Fitting a nanobody to archaeal translation initiation factor 1A

The site on archaeal translation initiation factor 1A poses a problem of mixed chemistry. Aliphatic side chains on its strands and loops lie close to glutamines, a glutamate and a lysine, so a binder must cover nonpolar surface while accommodating polar groups. Here the binder is a nanobody (VHH). All structures and binding outcomes are predictions drawn from modelled interfaces, not measurements.

Target sequence: MVKKPRVPQQTEFKVRLPNRNENEMFALAIQLMGATQIKAQCEDGKERMCRIKGTMKKKVWIRAGDVLIIRLWDWQKDRADIIWRYFGTQSEHLKRNGYLNNLPV

Starting nanobody: QVQLQESGGGLVMTGGSLRLSCAVSGRTSWVRSMAWFRQAPGKEREFVSGMRLSDGSTYSADSVKDRFTISRDKTKNTVYLQMNSLKPEDTAVYYCAADPIILEGFSRVPDDWRYWGQGTQVTVSS

Structure prediction before any mutation:
Amino acid sequence: MVKKPRVPQQTEFKVRLPNRNENEMFALAIQLMGATQIKAQCEDGKERMCRIKGTMKKKVWIRAGDVLIIRLWDWQKDRADIIWRYFGTQSEHLKRNGYLNNLPV
Amino acid sequence: QVQLQESGGGLVMTGGSLRLSCAVSGRTSWVRSMAWFRQAPGKEREFVSGMRLSDGSTYSADSVKDRFTISRDKTKNTVYLQMNSLKPEDTAVYYCAADPIILEGFSRVPDDWRYWGQGTQVTVSS
Repeated sequence: MVKKPRVPQQTEFKVRLPNRNENEMFALAIQLMGATQIKAQCEDGKERMCRIKGTMKKKVWIRAGDVLIIRLWDWQKDRADIIWRYFGTQSEHLKRNGYLNNLPV
Repeated sequence: QVQLQESGGGLVMTGGSLRLSCAVSGRTSWVRSMAWFRQAPGKEREFVSGMRLSDGSTYSADSVKDRFTISRDKTKNTVYLQMNSLKPEDTAVYYCAADPIILEGFSRVPDDWRYWGQGTQVTVSS
């Protein structure tokens, strides 16, 4: 059995991870596309137009280069909602621990 | 991941021309911007010319914009720097750089660029 990479203690880091059963994955914000949409490079290799959900802040909250969690639309898998944005320290933690190897980070 | 390979450097007389090439290999879809930088002996690496691949827009440093042209071959994953009317002060190692995001602003700062080639020497003699 292959063990997962070591993860820091939860008391020091809370790092939300994509729920694969809900069609969530990591993505990199490539370009802001108006007030409610962001073009993203997704970890499955596709580039998708992603919607900023109404519960998230406007584009000023998300910048090009941010690492995201996206959730694919059930009815249209070439589109997605952005459900999470990592802070810089969190994304560096993910990178160091091998979570972002399929993104250009 | 992404590999950049420069070619086309060499020795040229003042007033001459050279064309540099930068071939992109690996995950070429990750490359969304490209640029040329140069570094003369004893100096910091400086921006020369750049291109946003999505729309083909270009930007060049004022010192070279009338003489150097950045271009690309859309079919070959290759970007070029055409250098005309070369001067001794153009002598430098020329580097190709690439980046995976599309910035709202225009960056001439080397640290903002993710991928780098090894460099090719250009020497302009009197």

Residues are numbered sequentially along each chain, without an antibody numbering scheme. The nanobody initially makes contact through Trp30 and Arg32 in CDR1 and Pro100, Ile101, Ile102 and Arg114 in CDR3. Every mutation is in the nanobody, and each trial is compared with the parent sequence, meaning the best design so far.

Trial 1. The CDR3 variant p.Pro100Gln/p.Ile101Tyr/p.Arg114Tyr scores below the parent sequence. In the parent, Pro100 rests on target Pro104, Ile101 on target Ile30 and Ala64, and Arg114 on target Val105. The variant cannot be placed reliably, so its contacts are unknown and no single mutation can be blamed.

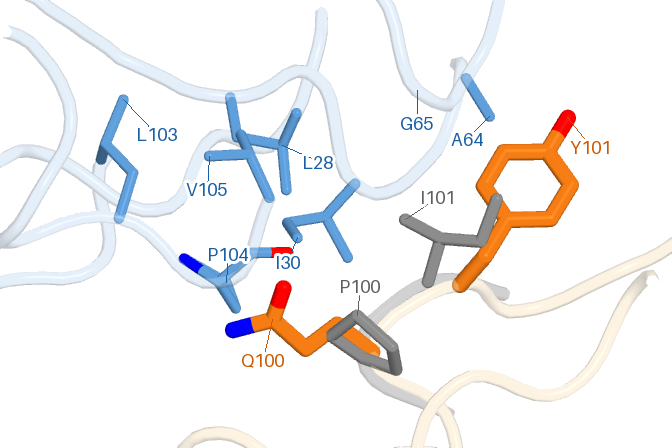
Mutations p.Pro100Gln/p.Ile101Tyr, overlaid on the parent's pose near target Ile30, Ala64 and Pro104, with old side chains gray, new ones orange and target residues blue. Only one of the repeated predictions is pictured each time, with dashes for its possible hydrogen bonds; the discussion ignores those that don't recur across predictions.

Trial 2. With p.Arg114Ala alone, computed binding goes down. Arg114 lies against target Val105 and hydrogen-bonds to its backbone, despite the nearby positive charge of target Lys95. The alanine variant has no dependable pose. Losing the side chain's reach and hydrogen-bond donors probably costs more than relieving the repulsion gains.

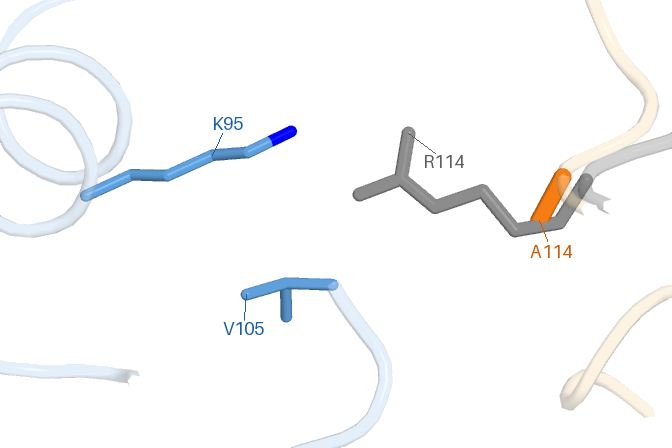
Mutation p.Arg114Ala beside target Lys95 and Val105.

Trial 3. The mutation p.Arg32Ser, in CDR1, weakens the modelled interaction. Arg32 does three jobs: it leans on target Ile30, hydrogen-bonds to target Gln41 and forms a salt bridge with target Glu47. Serine is presumably too short to take these over, and the placement of the nanobody becomes uncertain.

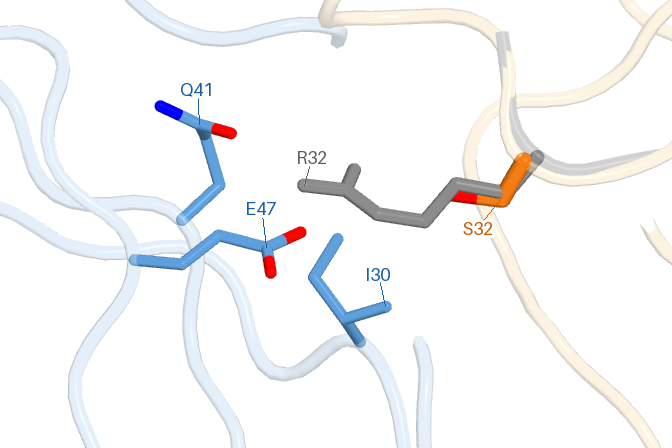
Mutation p.Arg32Ser with target Ile30, Gln41 and Glu47.

Trial 4. Computed binding goes up with p.Ile101Val/p.Tyr115Trp, both in CDR3. Valine keeps isoleucine's contacts with target Ile30 and Ala64. Tyr115 only grazes target Pro104, whereas Trp115 packs against it, and nanobody Pro100 now also reaches target Leu28. A broad indole suits a proline ring, though this trial cannot divide the credit. Both mutations enter the parent sequence.

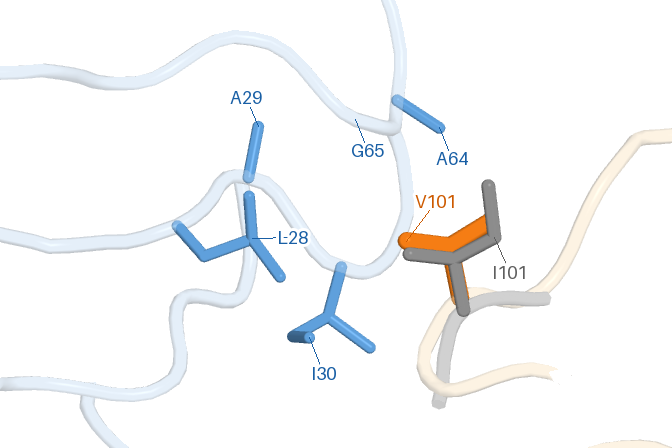
Mutation p.Ile101Val among target Leu28, Ile30 and Ala64.

Trial 5. The reversion p.Trp115Tyr scores below the new parent. It removes the indole that covers target Pro104, and no convincing pose emerges. Because Val101 is still present, this isolates the benefit of tryptophan, whose larger face probably meets the proline better than tyrosine's single ring. Trp115 stays.

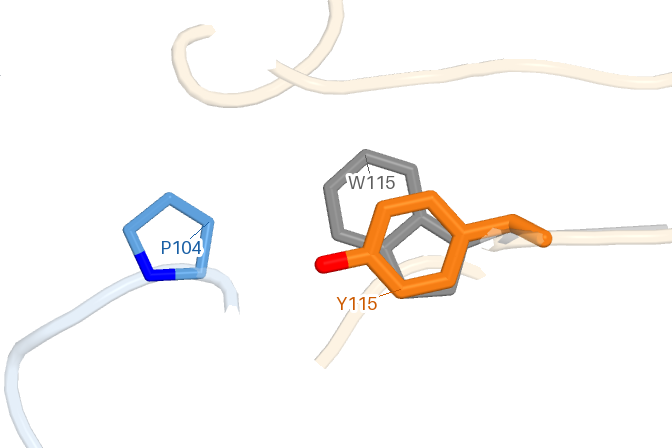
Mutation p.Trp115Tyr next to target Pro104.

Trial 6. Under p.Arg114Lys, computed binding is essentially unchanged. Arginine in this parent packs against target Val105. Lysine does likewise and hydrogen-bonds to that residue's backbone, but it also sits near the like charge of target Lys95, and these effects may offset each other. The parent keeps arginine.

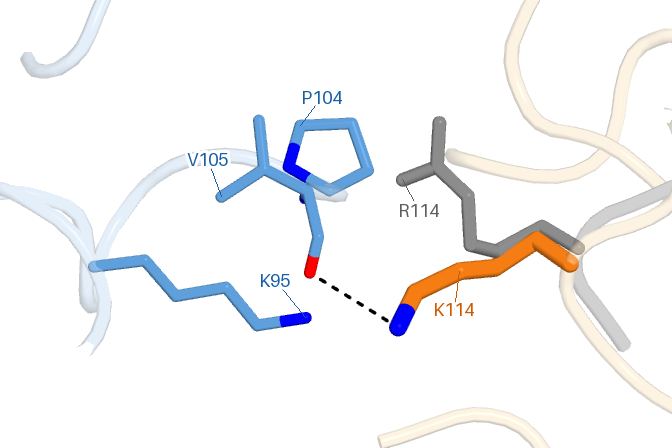
Mutation p.Arg114Lys with target Lys95, Pro104 and Val105.

Trial 7. The pair p.Trp30Ile/p.Pro100Val scores far below the parent sequence. Nanobody Trp30 spans the target loop at Asn102, Leu103 and Pro104, while Pro100 touches target Leu28 and Pro104. The variant yields no trustworthy pose. Both replacements are hydrophobic, which suggests that ring shape or size matters at one or both positions.

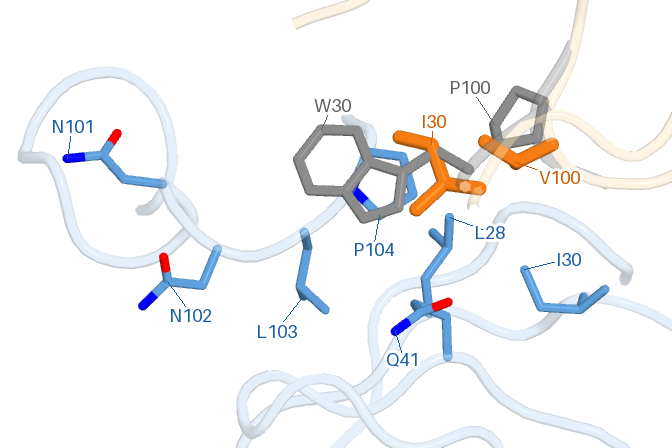
Mutations p.Trp30Ile/p.Pro100Val, overlaid on the parent's pose near target Leu28, Asn102, Leu103 and Pro104.

Trial 8. The modelled interaction gets stronger with p.Arg32His/p.Ile102Val/p.Arg114Lys. His32 still leans on target Ile30 and replaces the salt bridge to target Glu47 with a hydrogen bond. It gives up the bond to target Gln41, which nanobody Trp30 now packs against. Val102 loses side-chain contact with target Ile30 but keeps the backbone-to-backbone hydrogen bond to it and the packing on target Gln31. Lys114, again near target Lys95, bonds to the backbone of target Val105 and touches both it and Pro104. Lysine alone was neutral, so the gain probably involves the other mutations, though neither is isolated. All three are carried forward.

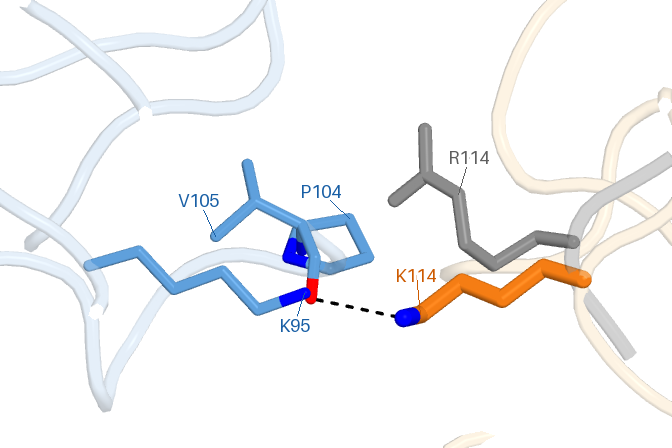
Mutation p.Arg114Lys, one of three in this variant, beside target Lys95, Pro104 and Val105.

Trial 9. Introducing p.Trp115Leu sends computed binding down. Unlike tryptophan, leucine finds no lasting contact with target Pro104. Its neighbour Lys114 also loses that proline and the hydrogen bond to target Val105, although nanobody Val101 gains target Leu28. Together with the tyrosine result, this suggests that position 115 needs the breadth of an indole.

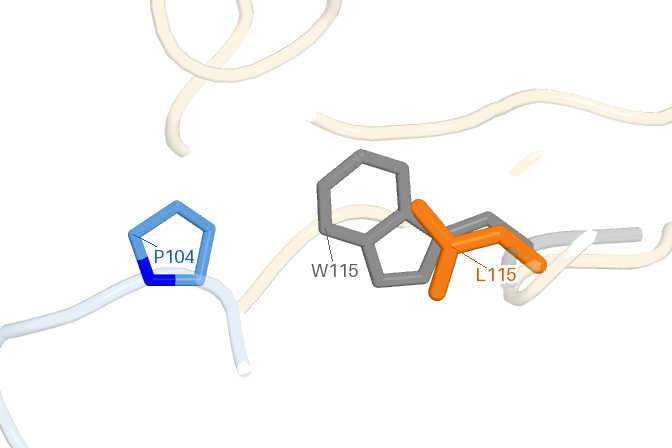
Mutation p.Trp115Leu next to target Pro104.

Trial 10. With p.Ser29Ala/p.Pro100Leu, the modelled interaction gets much weaker. Ser29, in CDR1, only brushes target Gln41 and Glu47, whereas Pro100 packs against target Leu28 and Pro104. No reliable pose is obtained. The proline's greater involvement makes its loss the likelier cause, but the two mutations are not separated.

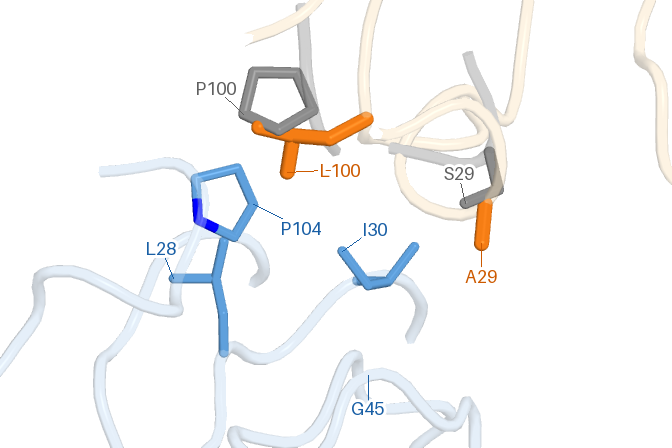
Mutations p.Ser29Ala/p.Pro100Leu near target Leu28, Ile30 and Pro104.

Trial 11. The reversion p.Val101Ile scores about level with the parent sequence. Isoleucine keeps valine's contacts with target Ile30 and Ala64 and extends to target Gly65, without evident benefit. This nonpolar patch appears to accept either branched side chain, and Val101 remains.

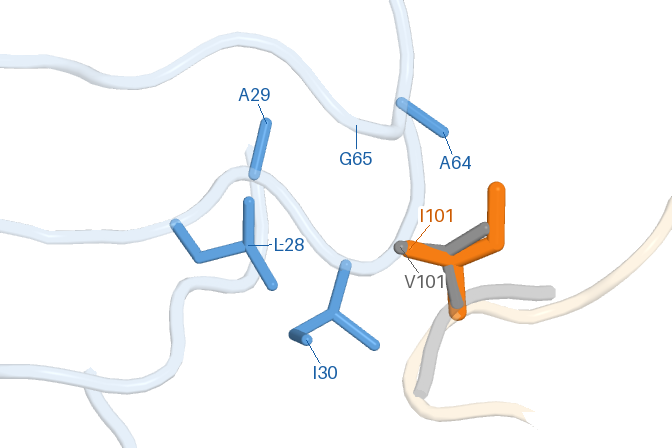
Mutation p.Val101Ile with target Ile30, Ala64 and Gly65.

Trial 12. Computed binding holds roughly steady with p.Gly105Arg in CDR3. Neither glycine nor arginine at this nanobody position makes sustained contact with the target, which may explain why so large a change in size and charge matters so little. The mutation is not retained.

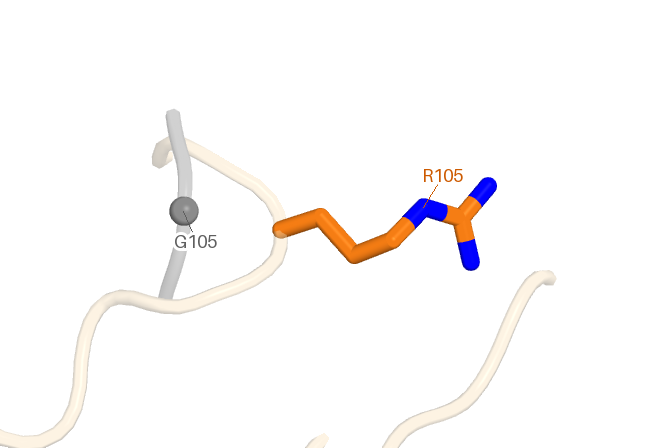
Mutation p.Gly105Arg, with no target residue close enough to be drawn.

Trial 13. The variant p.Val109Pro scores above the parent sequence. Neither residue at this CDR3 position has a steady partner on the target, and nanobody Lys114 even loses its packing on target Pro104, so the contacts do not explain the gain. Proline may restrict the loop to a useful shape, but that is conjecture. Pro109 joins the parent.

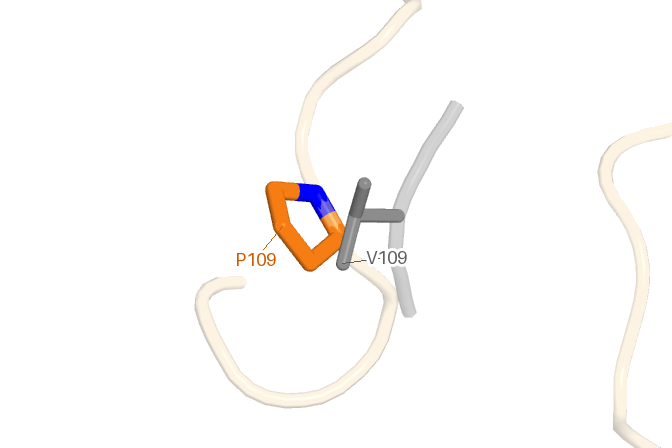
Mutation p.Val109Pro, with no target residue within drawing range.

Trial 14. On its own, p.Pro100Lys makes the modelled interaction weaker. Lysine touches target Leu28 and Pro104 just as proline does, yet nanobody Lys114 no longer packs against target Val105. Proline may therefore supply more than contact: its compact, uncharged ring constrains the backbone and could help position the rest of CDR3.

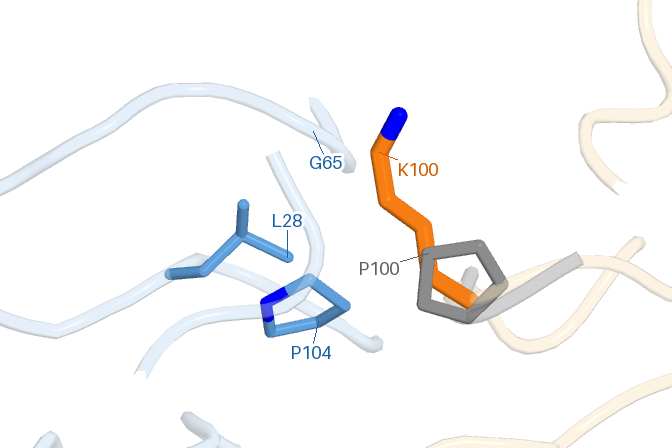
Mutation p.Pro100Lys with target Leu28, Gly65 and Pro104.

Trial 15. Computed binding goes down sharply with p.Pro100Ala/p.Val102Leu. Ala100 keeps target Pro104 but no longer reaches target Leu28. Leu102 retains target Gln31 and adds packing on target Ile30, but the backbone hydrogen bond that valine made to that strand residue is gone. Either loss could loosen CDR3, and their shares are unknown.

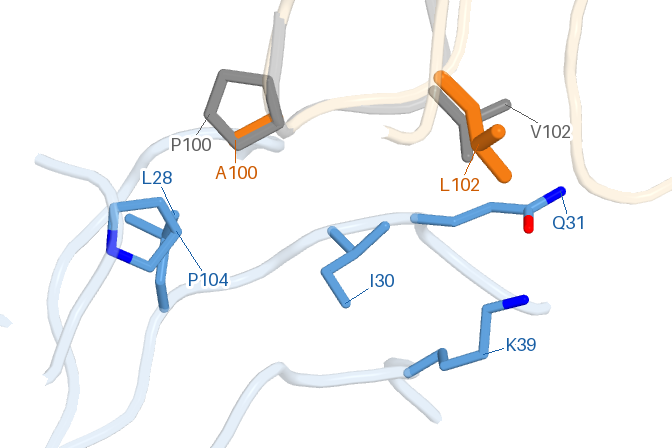
Mutations p.Pro100Ala/p.Val102Leu near target Leu28, Ile30, Gln31 and Pro104.

Trial 16. The combination p.Trp30Phe/p.Pro109Glu scores far below the parent sequence. Phe30 keeps target Gln41 and Pro104 but loses target Asn102 and Leu103, and nanobody Lys114 loses its packing on target Val105. Meanwhile nanobody Ser54 gains a hydrogen bond to target Gln31, and Val101 reaches target Leu28. Glu109, like proline, has no stable target contact. The smaller ring is a plausible cause, but so is removing a proline that helped earlier.

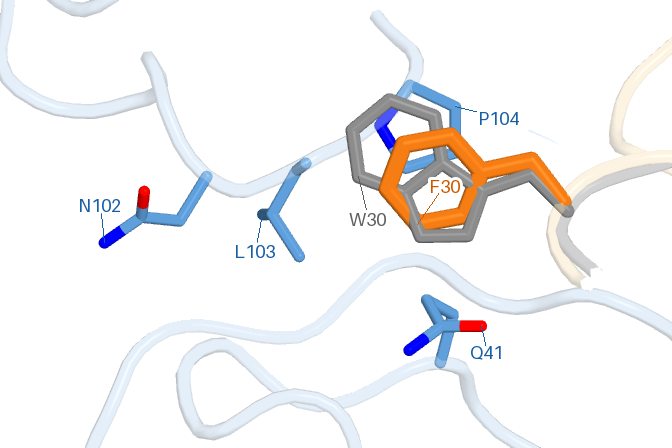
Mutation p.Trp30Phe with target Gln41, Asn102, Leu103 and Pro104.

Trial 17. For p.Pro100Leu/p.Val102Ile, the modelled interaction gets much weaker. In the parent, Pro100 contacts target Leu28 and Pro104, while Val102 bonds to the backbone of target Ile30 and packs on target Gln31. The variant has no credible pose. Isoleucine made both of valine's contacts in the starting design, so suspicion falls on Leu100, without proof.

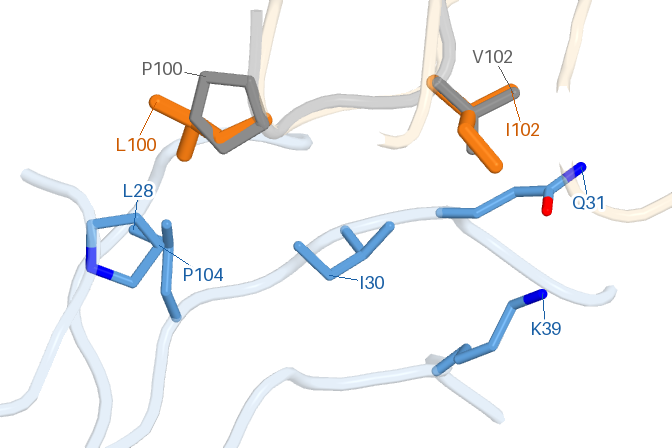
Mutations p.Pro100Leu/p.Val102Ile near target Leu28, Ile30, Gln31 and Pro104.

The best design overall comes from trial 13 and carries p.Arg32His/p.Ile101Val/p.Ile102Val/p.Val109Pro/p.Arg114Lys/p.Tyr115Trp. It scores far above the starting nanobody, and its interface is predicted with confidence.

Final nanobody: QVQLQESGGGLVMTGGSLRLSCAVSGRTSWVHSMAWFRQAPGKEREFVSGMRLSDGSTYSADSVKDRFTISRDKTKNTVYLQMNSLKPEDTAVYYCAADPVVLEGFSRPPDDWKWWGQGTQVTVSS

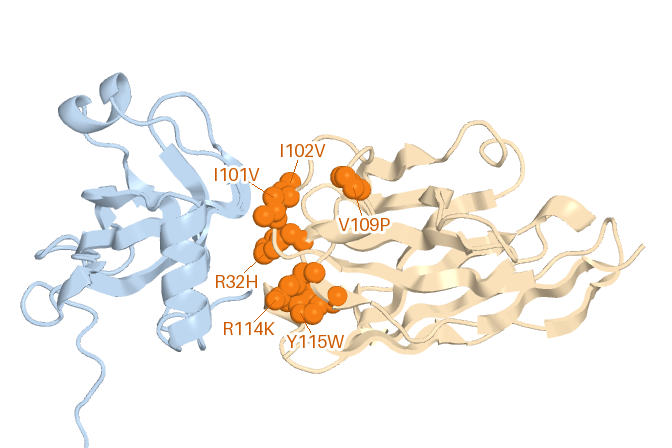
The final complex, with the target pale blue, the nanobody pale orange and side chains that differ from the start shown as orange spheres.

The predictions favor a binder that surrounds target Pro104 with rings, here nanobody Trp30, Pro100 and Trp115. Tryptophan at 115 and proline at 100 are each supported by single mutations. Trp30 also covers target Gln41, Asn102 and Leu103, though it was only ever replaced in combination.

Along the target's strands, they favor valine or isoleucine at nanobody position 101, against target Ala64, and a residue at 102, such as valine, that preserves the backbone hydrogen bond to target Ile30. Position 32 appears to need a side chain that both packs on target Ile30 and engages target Glu47, as histidine and arginine do. At 114, lysine or arginine reaches target Val105 despite the neighbouring Lys95. Proline is preferred to valine at 109, although it makes no steady contact.

The changes to avoid, on these predictions, are shortening position 32 to serine or 114 to alanine, shrinking Trp115 and replacing Pro100. Smaller residues at 30 and leucine at 102 also warrant caution, since they appear only in combinations whose computed binding goes down sharply.